# A nanobody against dynein light chain Tctex-type 1

The target is dynein light chain Tctex-type 1 from *Tetrahymena thermophila*: MGDTDKEYISEEVQKAIDDSVKQVFGIKDDSSQVTITYNKDKVNLWTQQIIDYTIRGLNKLGKHFKYCVTAILQQTNHAGISVQITAYQDTNTDGSLIQCYEINDIYAIVSVFAMAV

The starting nanobody, numbered sequentially: QVQLQESGGGLVQAGGSLRLSCAASEHISSIRNVGWFRQAPGKEREFVAAIIKFINKTYYADSVKGRFTISRDNAKRTQYLQMSSLKPEDTAVYYCAAQRRASFSLSEEYIDYWGQGTQVTVSS

The two are predicted to dock like this:
């Protein structure tokens, strides 16, 4: 294991989240649109799937981090939302990322906090 | 705070070319969409071109397709608008724009960061 195995790289985390959201909603590259809309009967499953796929994707990086992943799915209503993340952490080694997605009437907010171990 | 700075504007003859650059003041991994808008005197600001990272797609306004090319150099935190076959109708102030939200398009309502604008004037 080299020194880069402990390095937080936000682009890797962003890709893991992107891939998870795409997989859950069936989004392909070069898509101009998708048909998925907010569905109260599916939103809990989608939220769990996004978290699970994100954690699996992060673990495949083979790095020495513990991860905390959260997801919020909301039907868009123009009301606004603010989401922030912080922790008592080592800013030299740890990292975090919040990604916002607008997919038709679904607003998805996925966060990752990575603590080096 | 991200700040966007345009450069490369100026006066050019019809049929000529210009390359606009837009540099970001810092690395921001949360920027998802980048693009260009323009505003001619007495007109509303209009979309020109965008890169939509989430779906790896580029878009162009119909009026500039085949003549303009948008690109991005992530290492330099810079995006470019290569303009060719310029027409007097392309005369406008050009604004670079960046959006943090992942989406299928670059929407003016959701732009988080704007540049100050650079003047492009195309003479006949």

All structures and outcomes here are model predictions, and experiments might show different binding effects.

## CDR2 and the target's loop

The first candidate, I55->N with Y110->S, scores far below the starting nanobody. Originally, binder I55 in CDR2 makes a backbone hydrogen bond with target loop residue D30, while Y110 in CDR3 only grazes the target. The candidate has no reliable pose to explain the loss.

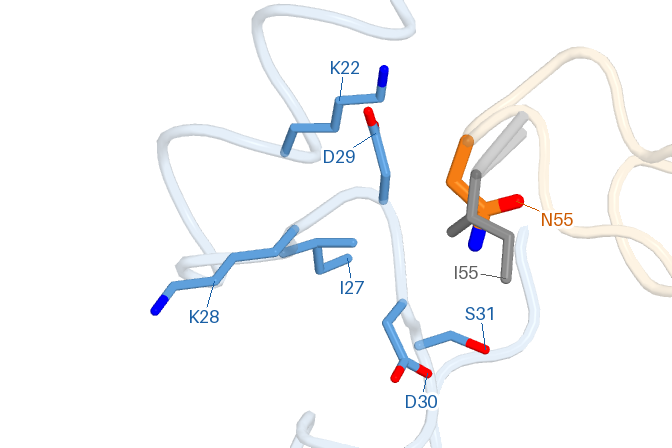
I55->N near target I27 and D30, with old side chains gray, new ones orange and target residues blue. Only one of the repeated predictions is pictured each time, with dashes for its possible hydrogen bonds; the text counts only contacts that most of the models share.

F54->W with Y59->H comes out ahead in the prediction, and both swaps are kept. Binder F54 lies against target D18, K22, I27 and Y101. Tryptophan trades D18 for V21 and I103, so its larger ring plausibly fills this hydrophobic patch between helix and strand better. H59 gives up a faint loop contact, and its share is unknown.

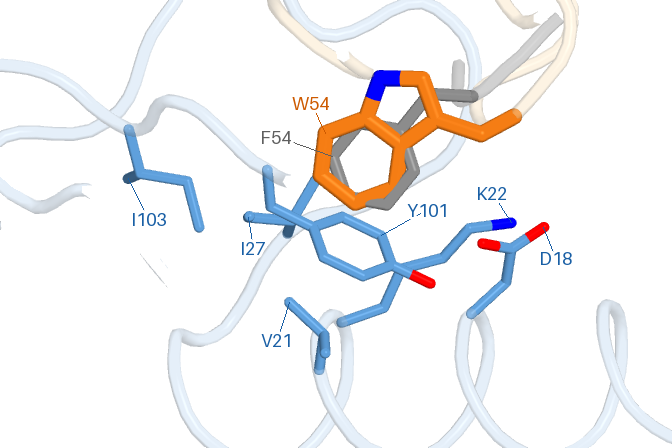
F54->W among target V21, K22, I27, Y101 and I103.

K57->F with S103->N is inferior by the score to the best design so far. Phenylalanine extends the binder's contact from target D30 to S31 and S32, and N103 settles against target E102. However, neighboring loop contacts disappear, and this acidic loop may prefer lysine's positive charge.

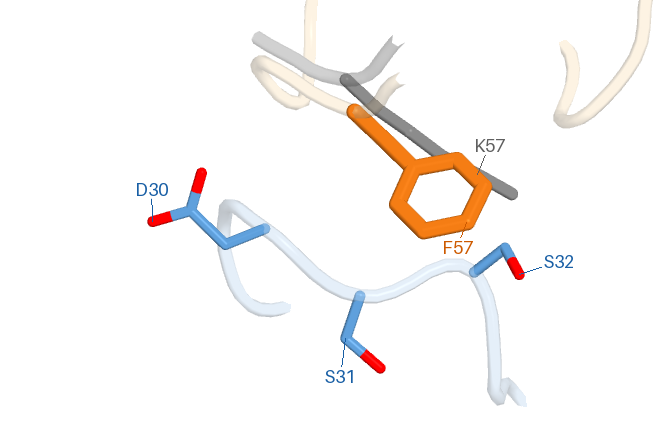
K57->F beside target D30, S31 and S32.

Together, I55->R, R101->K and F104->Y are predicted to weaken binding greatly. Binder R55 reaches target I27 and S31 but loses the D30 backbone bond, and K101 lacks arginine's salt bridge to target E102. Y104 leaves target I27 and I103, perhaps because its hydroxyl suits these greasy residues poorly.

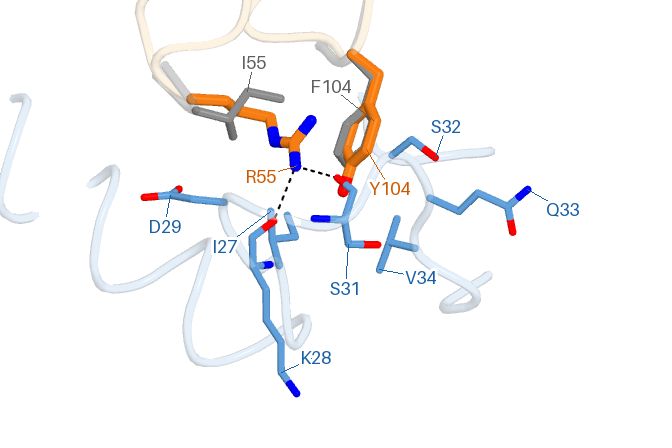
F104->Y and I55->R near target I27, S31, S32 and V34.

The pair W54->R and I55->N falls far behind in the prediction, with no dependable pose. Replacing the binder's tryptophan puts a charge where a ring covered target V21, I27 and I103, a plausible cost, although N55 may also contribute.

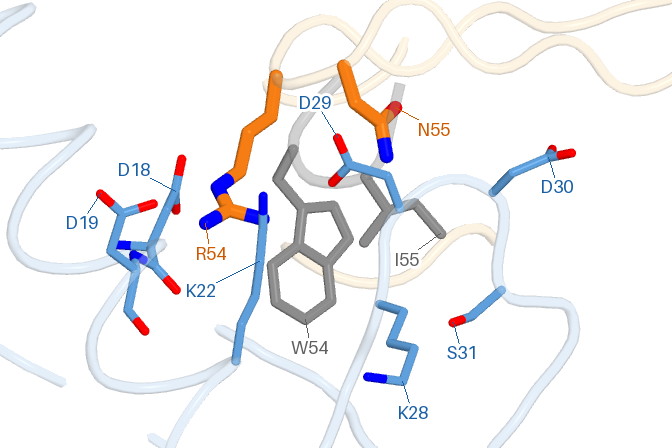
W54->R and I55->N laid onto the earlier pose, near target D18, K22 and D30.

I55->M with S103->R scores below the best design so far. Binder R103 gains a salt bridge to target E102, but M55 touches I27 and loses the D30 backbone bond. Its neighbors W54 and N56 also shed contacts, suggesting that position 55 helps shape CDR2.

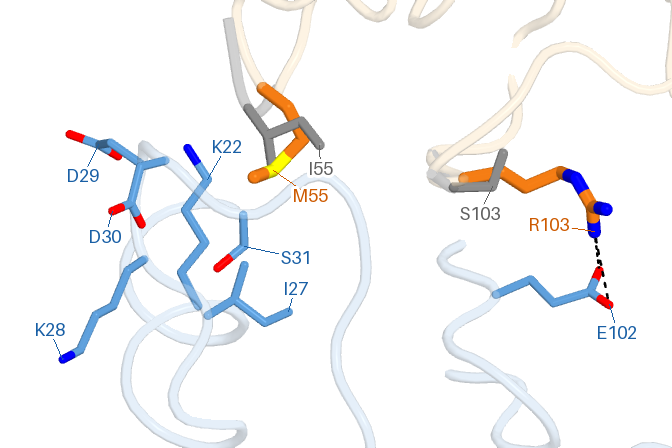
I55->M and S103->R with target I27, D30 and E102.

I55->N with Y110->S, now on the W54 background, is predicted to be very damaging. The swaps remove isoleucine's branched side chain and a tyrosine that now rests on target E102. Once more, no trustworthy pose emerges.

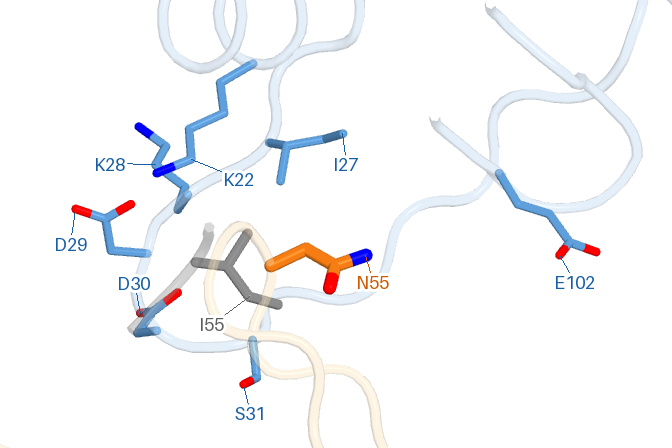
I55->N near target K22, I27 and D30.

## CDR3 and the target's strand

The candidate with I55->R and A102->G is far inferior by the score, and its pose is uncertain. Binder A102 normally pairs its backbone with target C100 and E102 and leans on Y101. Glycine's flexibility could loosen that pairing, but R55 has already appeared in a large loss.

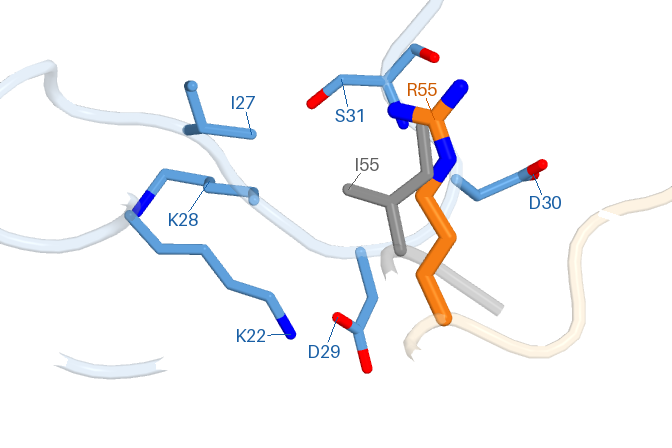
I55->R laid onto the earlier pose, near target I27, D29 and D30.

R101->I with A102->E is predicted to strengthen binding, and both carry forward. Binder I101 gives up the salt bridge to target E102 but adds packing on C100 and Y101. Branched side chains favor strand geometry, which may help here. The binder's new E102 preserves the backbone pairing, despite sitting near the like charge of target D18.

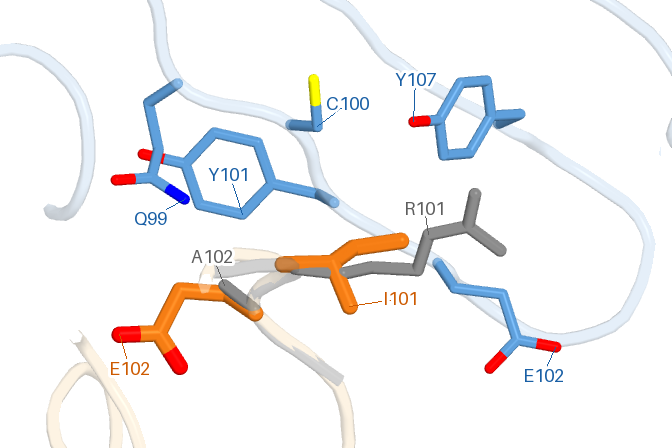
R101->I and A102->E along target Q99 to E102 and Y107.

R100->G, S103->R and F104->L are predicted to be tolerated, scoring about level, and are not kept. Binder G100 loses a backbone bond to target Q99, and L104 no longer reaches I27 or I103. R103's salt bridge with target E102 may offset these losses.

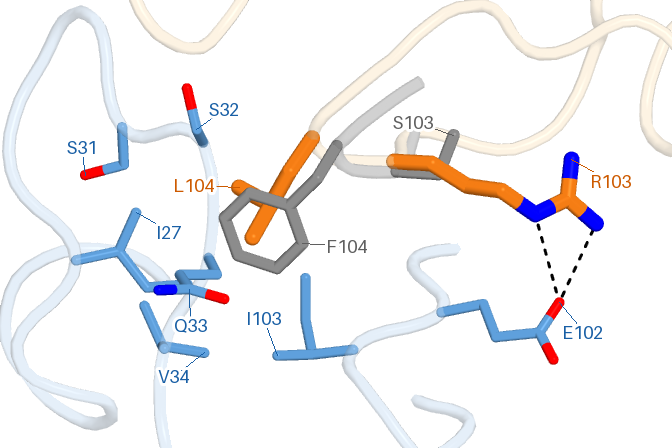
F104->L and S103->R near target I27, V34, E102 and I103.

## The target's helix, strand and loop

R32->K with I55->L comes out far behind in the prediction. In CDR1, binder R32 forms a salt bridge with helix residue D18 of the target and also contacts Q14 and Q99. Lysine is shorter and offers fewer hydrogen-bonding options, but without a credible pose neither swap can be singled out.

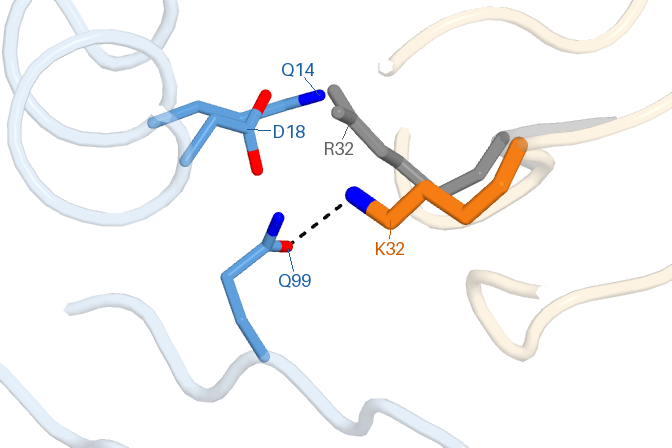
R32->K near target Q14, D18 and Q99.

Combining I55->L, I101->N and E102->D scores far below the best design so far. The pose shifts: binder N101 abandons isoleucine's packing, D102 loses the strand pairing, and L55 touches target D30 without the backbone bond. Asparagine and aspartate are poor strand formers, which may explain the slip.

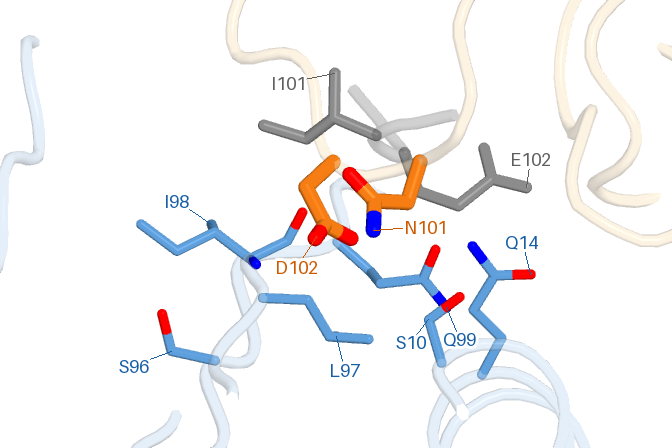
E102->D and I101->N near target Q14, L97 and Q99, with the old binder laid onto the new pose.

E102->S with Y110->R is superior by the score and becomes the best design so far. Binder S102 keeps the strand pairing while removing the negative charge near target D18. R110 replaces tyrosine's packing on target E102 with a salt bridge. Either electrostatic change could account for the gain.

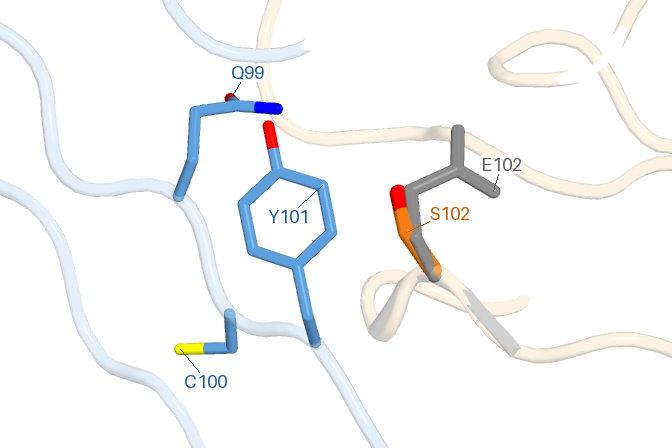
E102->S beside target Q99, C100 and Y101.

The prediction finds I55->F with F104->Y strongly damaging. Binder F55 rests on target K22 and I27 but forfeits the D30 backbone bond, and N56 lets go of target D29. Y104 retains only V34 from phenylalanine's broad contact, again suggesting a poor fit for tyrosine.

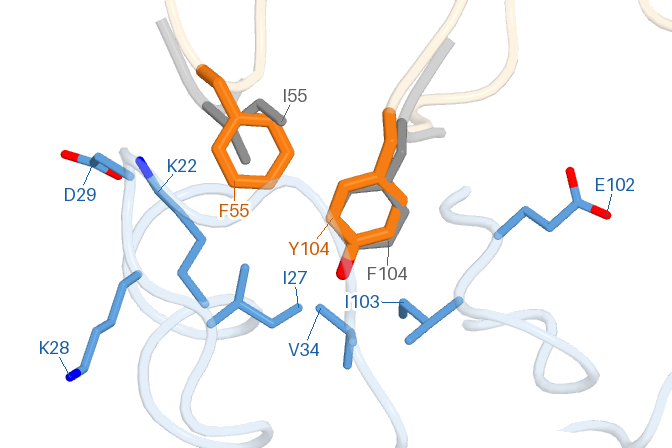
F104->Y and I55->F near target K22, I27 and V34.

R32->K with K57->Y is predicted to weaken binding. Binder K32 only brushes target Q14 and Q99 and loses the D18 salt bridge, so keeping the charge appears insufficient. Y57 lies against the target loop but lacks lysine's hydrogen bond to the S31 backbone.

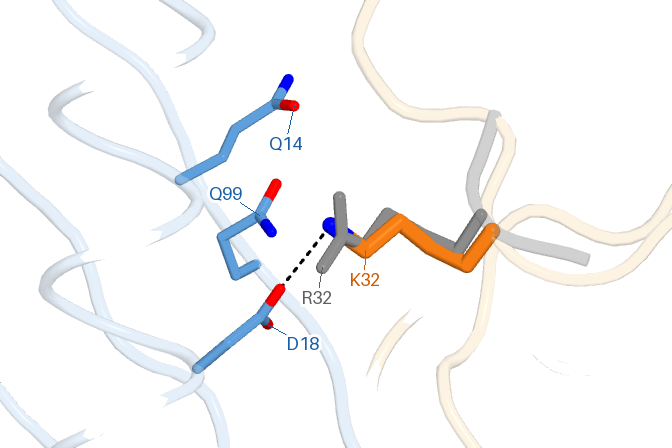
R32->K with target Q14, D18 and Q99.

N33->S, S102->E and F104->L together are predicted to be advantageous, and all are kept. Binder E102 now hydrogen-bonds to target Q99 with no close approach to D18 evident, so glutamate's fit seems to depend on context. L104 holds most of phenylalanine's contacts, including target I27 and I103. Binder position 33 has no steady contact before or after, and R110's salt bridge disappears, leaving the source of the gain uncertain.

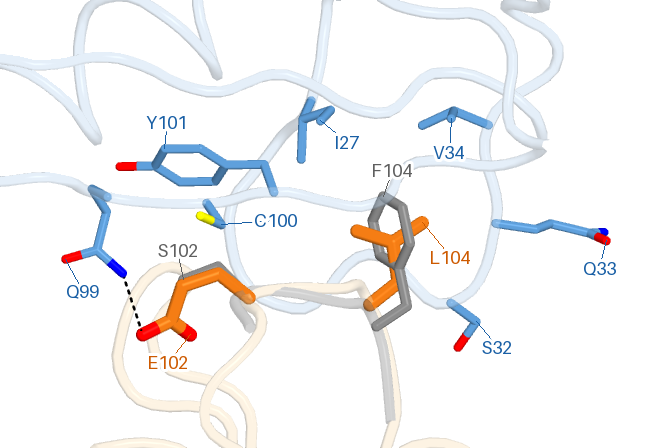
F104->L and S102->E with target I27, V34, Q99 and Y101.

## The whole interface

This last candidate is the overall best, scoring far above the start with a confidently predicted interface. It carries N33->S, F54->W, Y59->H, R101->I, A102->E, F104->L and Y110->R.

Final sequence: QVQLQESGGGLVQAGGSLRLSCAASEHISSIRSVGWFRQAPGKEREFVAAIIKWINKTHYADSVKGRFTISRDNAKRTQYLQMSSLKPEDTAVYYCAAQRIESLSLSEERIDYWGQGTQVTVSS

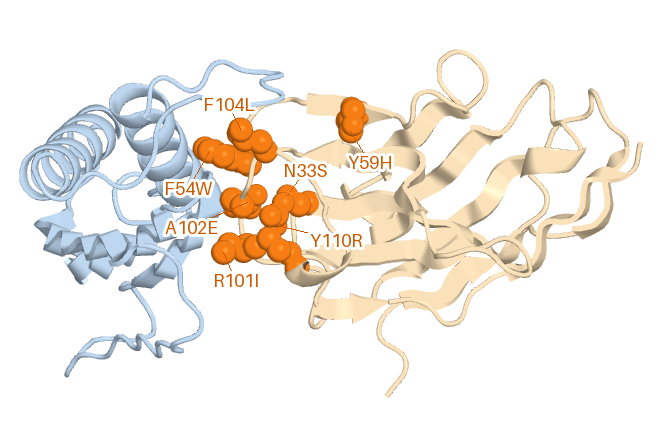
The final complex, with the target pale blue, the binder pale orange and changed side chains as orange spheres.

The swaps always came in groups, so individual preferences are inferred. Along the target's strand, the predictions favor backbone pairing with C100 and E102, supported by isoleucine at binder position 101 and glutamate or serine at 102. They favor tryptophan at binder 54 for the patch around target V21, I27, Y101 and I103, and leucine or phenylalanine at binder 104 against target I27, V34 and I103.

For the target's acidic residues, the predictions favor binder R32 at D18 and binder I55, N56 and K57 along D29 to S31. Every candidate that replaces I55 scores lower, even with another hydrophobic residue. The predictions also argue against lysine at binder 32, aromatic rings at 57, tyrosine at 104, and asparagine with aspartate at 101 and 102. An added salt bridge to target E102 does not by itself assure a better score.